A lone tryptophan was the only aromatic residue at the binding site on the target, a replication-relaxation family protein from Micromonospora. Around it, helices and loops presented aliphatic side chains mixed with polar and acidic ones. The binder was a helical minibinder of 93 residues.

Target sequence: MPDPLLRVQAQLTDRDLVLLGWLADHGVLTSFQIAEALYPSVDYAQERLRALTHKLGVVDRFRPQRPDGGSYPYHYVLAQLGVE

Starting binder sequence: SEDERRRRRTRMLALVAAAIGRRAVERARRRGRFSEEADRIVRRLERLVEDGTVTPRELHRLIEEFLRAERDIDPELRRALERIARVAEEMMQ

Modelled complex:
């Protein structure tokens, strides 16, 4: 019987697992912090973070609205496993 | 409920720990250093994730046991497990 959680687990890389451990410890990290610390480039990090969010569902993200109409970078947290 | 959110968080932490552990056990096997004890611990974690029954106390204990049983683990992944164990320990309080 295929377990959806084990399927997701199999698609995670070592780097993804290090990221998830960091998120467990720090609570939240921005895309720039993640890219600088763990990934070879900002573009690579953003592409992988999108997959971790939308394809794998292991992180969630949000982008706070600035009062001046600009934008902050995306902020990432660990997803909660289960149905809402 | 706050209890359900706590259980879901613990389950996510256990999934990450299980993934790291499985990776380490498989890597050790390829190097001729398979630990049956480490593998048993990973299988236990995987079952607890599947069942949704893992507690922070059990997660912390299993990670600590795993780290003693599996000495051939990449330093970055070992540190990730240690972070998860610390978080689980804090959740026990």
């Amino acid at each position: 019987m295929p377990d959806p959680l084990l399927r997701v687990q199999a698609q995670l890389t070592d780097r993804d697992l290090v990221l998830l451990g960091w998120l467990a410890d720090h609570g939240v990290l921005t895309s720039f912090q993640i890219a600088e610390a763990l990934y070879p480039s900002v573009d690579y990090a953003q592409e992988r973070l999108r997959a971790l969010t939308h394809k794998l569902g292991v992180v969630d993200r949000f982008r706070p609205q600035r009062p001046d109409g600009g934008s902050y970078p995306y902020h990432y947290v660990l997803a909660q496993l289960g149905v809402e | 409920s706050e209890d359900e959110r706590r259980r879901r968080r613990t389950r996510m932490l256990a999934l990450v720990a299980a993934a790291i552990g499985r990776r380490a056990v498989e890597r050790a096997r390829r190097r001729g250093r398979f630990s049956e004890e480490a593998d048993r611990i990973v299988r236990r974690l995987e079952r607890l994730v599947e069942d949704g029954t893992v507690t922070p106390r059990e997660l912390h204990r299993l990670i600590e046991e795993f780290l003693r049983a599996e000495r051939d683990i990449d330093p970055e992944l070992r540190r990730a497990l240690e972070r998860i164990a610390r978080v689980a320990e804090e959740m026990m309080q």

All structures, and all verdicts on whether a substitution strengthened, weakened or preserved binding, came from computation rather than measurement.

In the starting design, binder helix 1 ran from target Q80 and L81 across L20 and L17 to D14. Helix 2 lay near the target's N-terminus, and helix 4 met target W22, A24 and D25. Each trial made one substitution in the best binder so far, called the reference, which was initially the starting design.

## Trial 1: E76L

The E76L variant's affinity for the target was estimated to be close to that of the reference. Binder E76, in helix 4, only grazed target V18, and leucine did the same. A hydrophobic side chain presumably had too little surface to bury there, and the reference was kept.

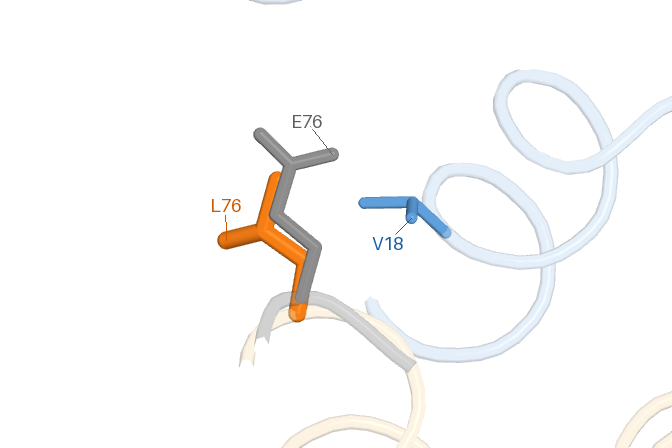
Binder substitution E76L beside target V18, with the old side chain in gray, the new one in orange and target residues in blue. These views use one predicted model apiece and draw its polar contacts as dashes; only those that persist from model to model count as bonds in the text.

## Trial 2: I84K

After I84K, predicted binding was greatly reduced. Binder I84, in helix 4, had made only marginal contact with target A24, yet the lysine variant could not be placed on the target with confidence. Its contacts were therefore unknown. A charge may have been poorly accommodated near this nonpolar surface, or may have disturbed the binder's own packing.

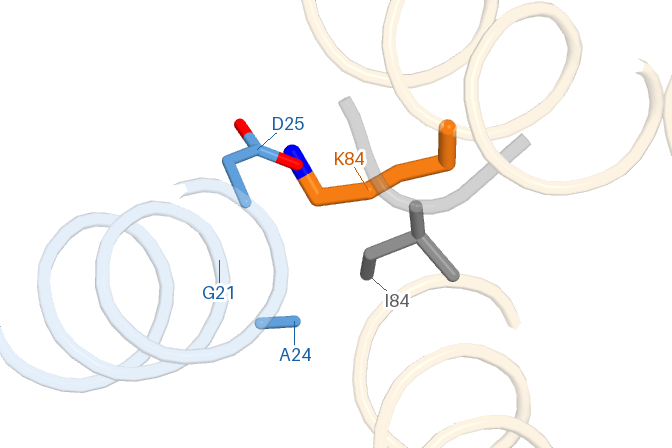
I84K with target G21, A24 and D25.

## Trial 3: L15F

Bearing L15F, the binder was predicted to bind more strongly. In helix 1, leucine had packed against target L81 alone, whereas phenylalanine also reached L5, V8, Q9, L12 and V58. The ring appeared to fill a largely hydrophobic pocket between the target's first helix and neighboring loops. This evidently outweighed the loss of packing between binder A19 and target L17, and between binder V49 and target L5. The variant became the reference.

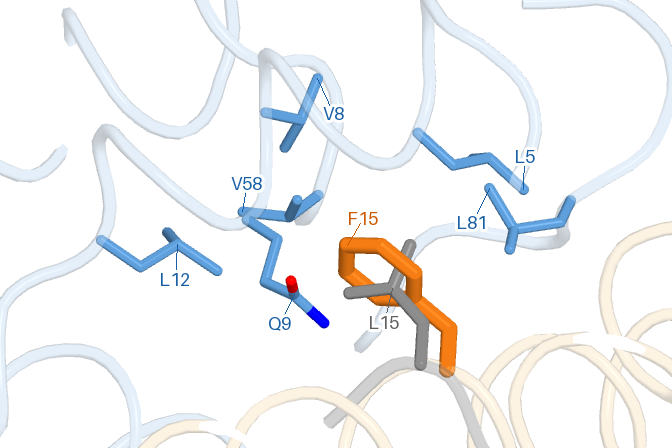
L15F with target L5, V8, Q9, L12, V58 and L81.

## Trial 4: A80S

In predicted affinity, A80S matched the reference. Binder A80, in helix 4, lightly touched target L17 and G21, and serine formed a hydrogen bond to the L17 backbone. The new bond may only have repaid the cost of taking a hydroxyl out of water. Alanine was retained.

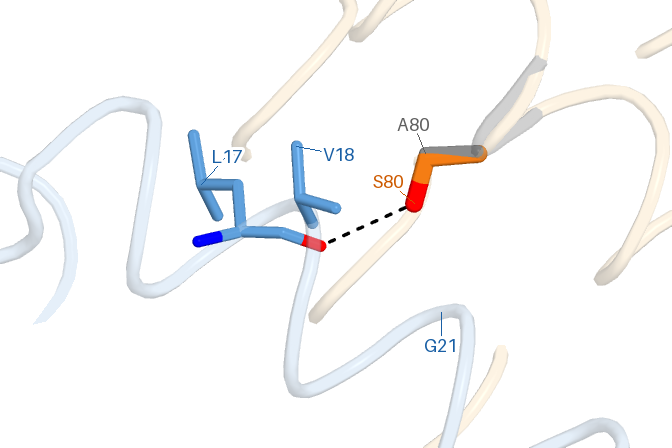
A80S with target L17, V18 and G21.

## Trial 5: F15I

For F15I, the predicted outcome was a large loss of affinity. Isoleucine kept contact with target L5 and V8 but no longer reached Q9, L12, V58 or L81. Binder E46 gained packing on target L5 and a hydrogen bond to Q9, while binder E4 came near the like-charged target E84. The shorter, β-branched side chain probably left much of the pocket empty.

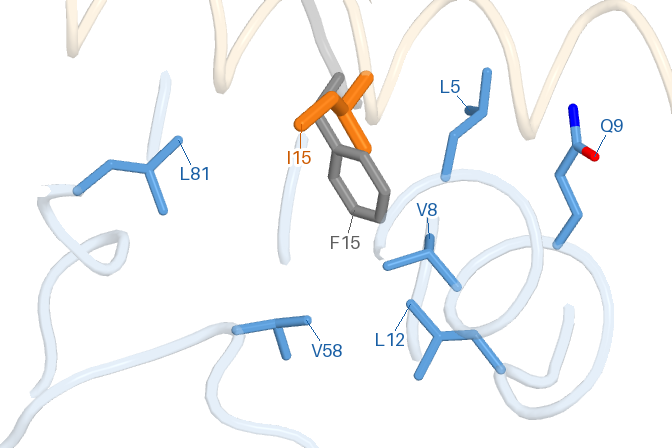
F15I with target L5, V8, Q9, L12, V58 and L81.

## Trial 6: F15V

With F15V, the binder was expected to bind much less tightly. Of the ring's partners, valine retained only target L5 and L81. Binder R11 also lost its packing on L81, and binder E50 approached the like-charged target D3. As with isoleucine, hydrophobicity without reach seemed insufficient.

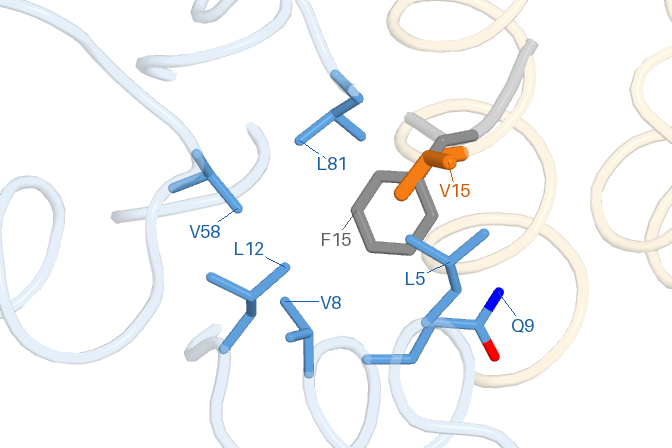
F15V with target L5, V8, Q9, L12, V58 and L81.

## Trial 7: E76F

The affinity of the E76F variant was estimated to be about that of the reference. Like glutamate and leucine, phenylalanine only brushed target V18; elsewhere, binder E50 moved near target D3. A ring apparently offered little without a pocket to receive it, and E76 stayed.

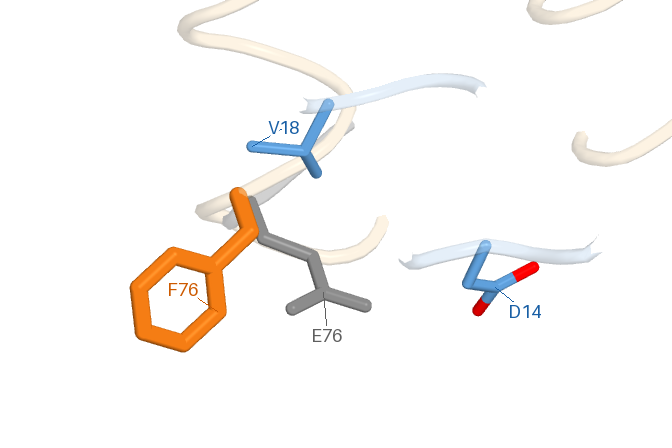
E76F with target D14 and V18.

## Trial 8: R8G

Binding after R8G was predicted to improve. Binder R8, in helix 1, had hydrogen-bonded to target Q80 and packed against Q80 and L81. Glycine gave up these side-chain contacts and formed a backbone-to-backbone hydrogen bond with L81. Binder F15 also gained packing on target M1, and binder E50 a hydrogen bond to the M1 backbone.

Removing the side chain plausibly let the helix settle closer to the target loop, enough to offset glycine's usual cost to helix stability. The variant, now carrying R8G/L15F, became the reference.

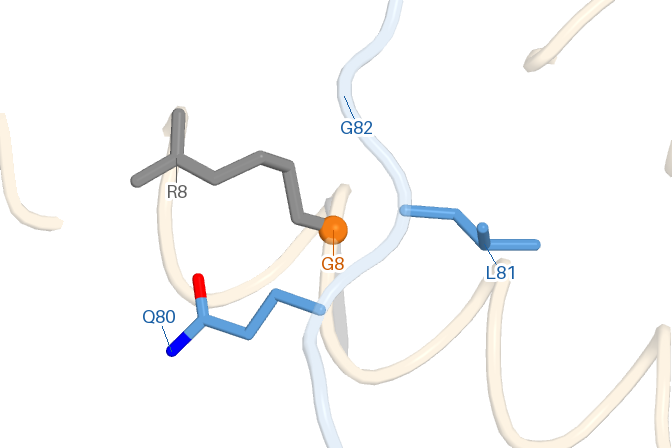
R8G with target Q80, L81 and G82.

## Trial 9: R5N

Bearing R5N, the binder was predicted to bind with essentially unchanged strength. By this stage binder R5, early in helix 1, made only glancing contact with target Q80, as did asparagine. Added packing between binder R11 and target V83 brought no evident benefit, and the substitution was not carried forward.

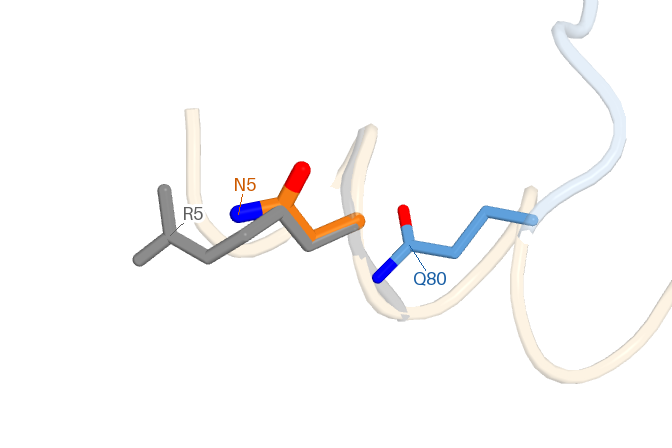
R5N with target Q80.

## Trial 10: A19E

A19E underperformed the reference in predicted binding. Binder A19, in helix 1, packed against target Q9. Glutamate kept that contact, added a hydrogen bond to Q9 and reached target L17. However, binder R23 lost its hydrogen bond to the Q9 backbone, and binder F15 and E46 lost contact with target M1. The larger, charged side chain may have displaced its neighbors while paying a penalty for partial burial.

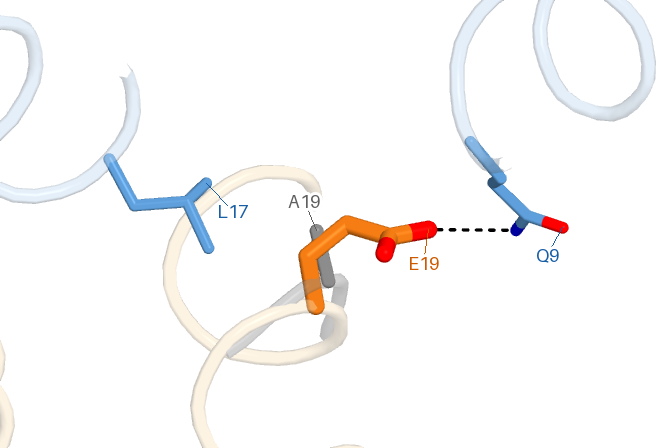
A19E with target Q9 and L17.

## Trial 11: G52T

The predicted outcome of G52T was a loss of affinity. Neither glycine nor threonine at this binder loop position made steady contact with the target, so direct contacts did not explain the result. Binder F15, E46 and E50 lost their interactions with target M1, and E50 neared target D3, although binder V87 gained packing on target D25. The loop may have needed a backbone conformation that glycine adopts more easily.

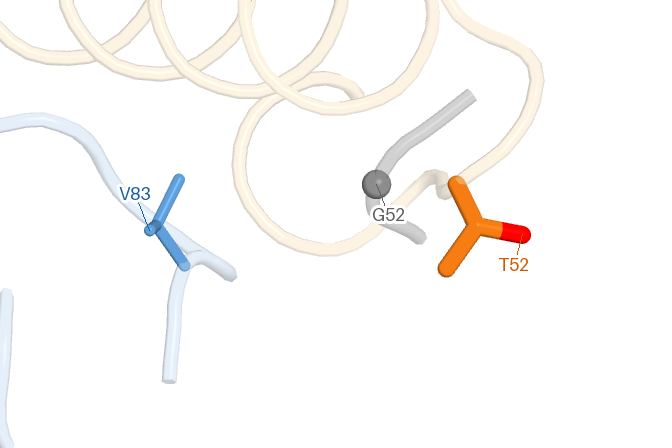
G52T with target V83.

## Trial 12: F15V

With F15V, this time alongside G8, the binder was again expected to bind far less tightly. Phenylalanine had contacted target M1, L5, V8, Q9, L12 and L81, whereas valine reached only V8 and L81. Binder E46 and E50 also lost hold of target M1, and binder L77 of target L17. The backbone hydrogen bond at position 8 evidently could not make up for an underfilled pocket.

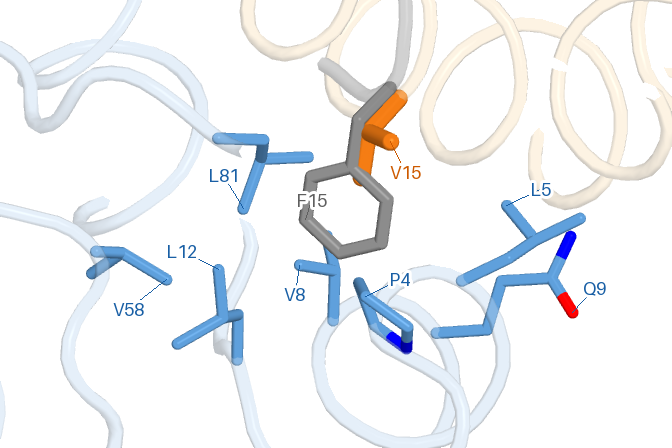
F15V with target P4, L5, V8, Q9, L12, V58 and L81.

## Trial 13: M12F

The M12F variant's affinity was estimated to be far lower than that of the reference. Binder M12, in helix 1, lay against target V58, L78, A79 and L81, and phenylalanine kept all but A79. The backbone hydrogen bond between binder G8 and target L81 disappeared, as did the packing of binder F15 and E46 on target M1. Where flexible methionine had fitted, a rigid ring probably propped the helix away from the loop.

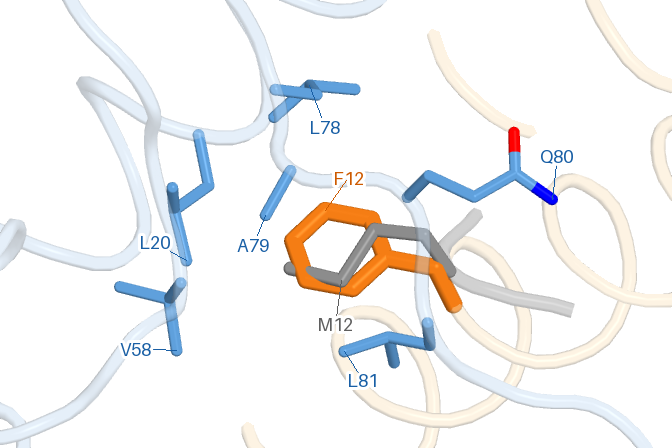
M12F with target L20, V58, L78, A79, Q80 and L81.

## Trial 14: L77K

After L77K, modelled binding was sharply reduced. Binder L77, in helix 4, packed against target D14 and L17, and lysine traded that packing for a salt bridge with D14. Binder R27 lost its own salt bridge to D14, suggesting that one ion pair had merely replaced another at the cost of hydrophobic contact. Binder A19 gained packing on target L17, but binder F15 and E46 lost target M1, and binder E50 neared target D3.

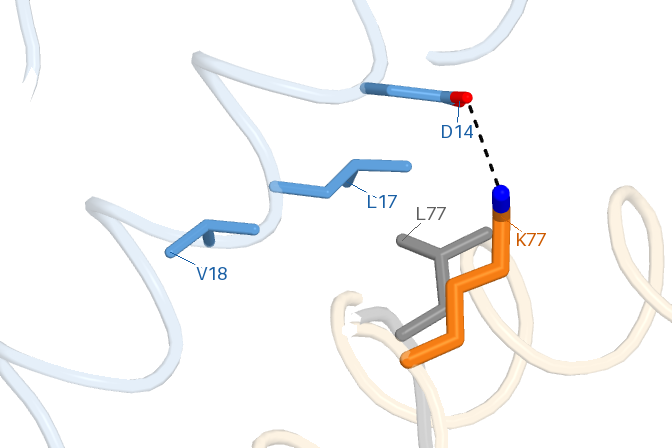
L77K with target D14, L17 and V18.

## Trial 15: I84L

Bearing I84L, the binder was predicted to bind about as strongly as the reference. Leucine lightly touched target G21 as well as A24, and binder V87 gained packing on target D25. Taken with I84K, this suggested that the position needed nonpolar character more than an exact shape. Isoleucine was retained.

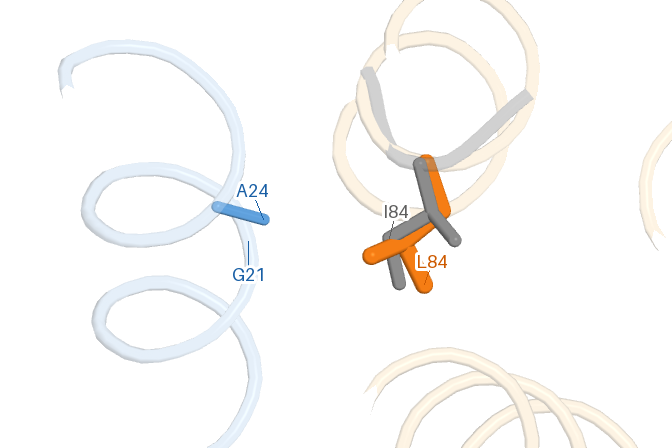
I84L with target G21 and A24.

## Trial 16: R11I

In predicted affinity, R11I fell below the reference. Arginine and isoleucine at this helix 1 position both packed against target L81, so the local contacts offered little explanation. Binder F15 gained target V58, but F15, E46 and E50 all lost their interactions with target M1, hinting at a shifted pose.

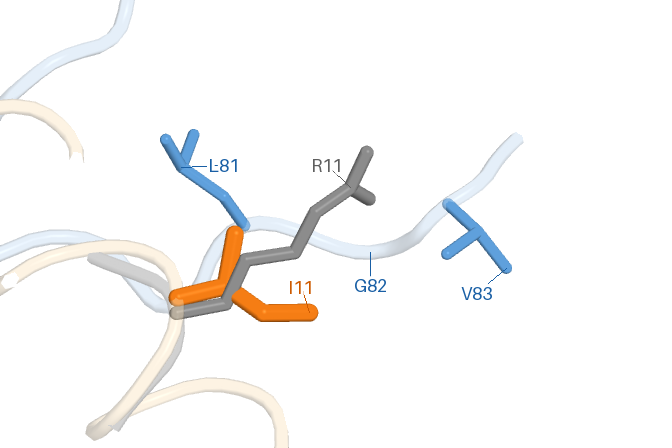
R11I with target L81, G82 and V83.

## Trial 17: I20M

For I20M, the prediction was a large loss of affinity. Methionine, like isoleucine, packed against target L17 from helix 1. Nearby, however, binder R23 lost both its packing on L17 and its hydrogen bond to the target Q9 backbone. Binder F15 also lost target M1, and binder E50 approached target D3. Compact isoleucine may have supported the surrounding contacts in a way that the longer, more flexible methionine could not.

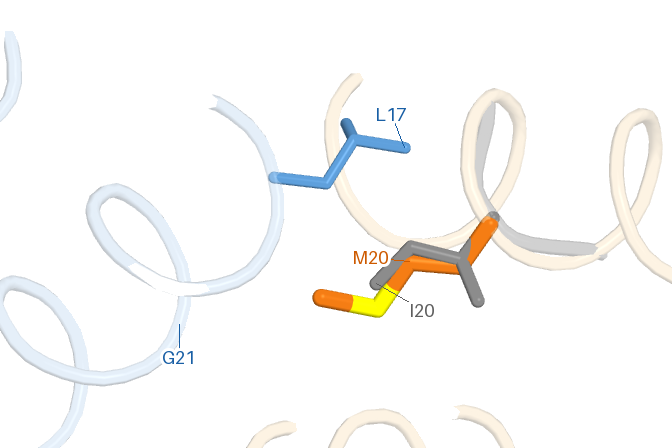
I20M with target L17 and G21.

## Trial 18: R5S

With R5S, the binder was expected to bind about as tightly as before. Serine, like arginine and asparagine, only skimmed target Q80, and no other contacts changed. Neither length nor charge seemed important at this peripheral position, and R5 stayed.

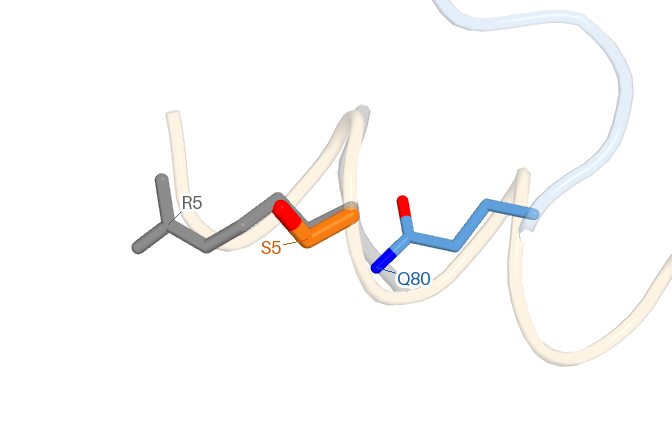
R5S with target Q80.

## Trial 19: R11L

The R11L variant's affinity was estimated to be lower than that of the reference. Leucine preserved the packing on target L81, but binder F15 lost contact with target M1. Since isoleucine had also fallen short, β-branching alone was an unlikely cause. Arginine's ability to pack with its stem while leaving a charged tip in water may have suited this position, though the contacts did not establish this.

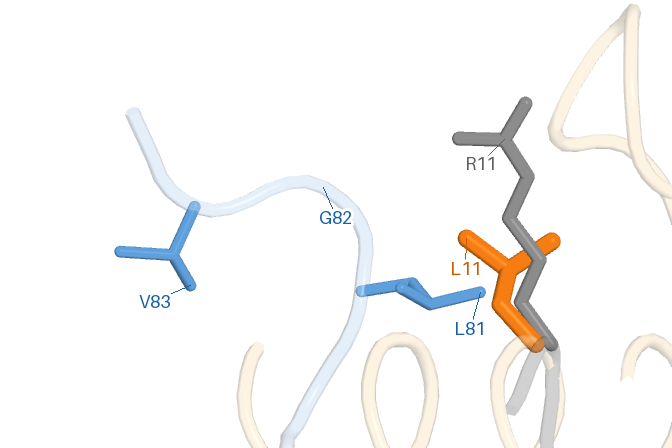
R11L with target L81, G82 and V83.

## Final design

The best design overall carried R8G/L15F. It was predicted to bind far better than the starting design, and its interface was modelled with confidence.

Final binder sequence: SEDERRRGRTRMLAFVAAAIGRRAVERARRRGRFSEEADRIVRRLERLVEDGTVTPRELHRLIEEFLRAERDIDPELRRALERIARVAEEMMQ

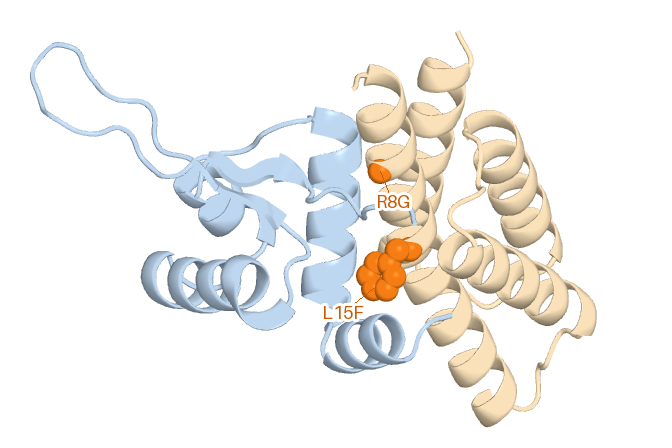
The whole final complex, with the target in pale blue, the binder in pale orange and side chains that differ from the start as orange spheres.

## What the target wants from a binder

The predictions favored a closely seated helix 1. Binder position 15 called for a large ring in the pocket formed by target M1, L5, V8, Q9, L12 and L81, where isoleucine and valine fared much worse. Against the target's L81 loop, the preferred residues were glycine at binder position 8, allowing a backbone hydrogen bond, arginine at 11 and flexible methionine at 12.

Around target Q9 and L17, the predictions favored a small binder residue at 19, isoleucine at 20 and leucine at 77. Binder position 84 accepted either isoleucine or leucine, and loop position 52 did better with glycine. Binder R23 and R27 paired with target D14, and binder R86 with target D25, although these arginines were never substituted. Binder positions 5, 76 and 80 tolerated the changes tried.

The changes to avoid were new charges at binder positions 19, 77 and 84, a rigid ring at 12, and branched aliphatic residues at 11. A new hydrogen bond or salt bridge did not by itself improve predicted binding, particularly when it came at the expense of existing contacts.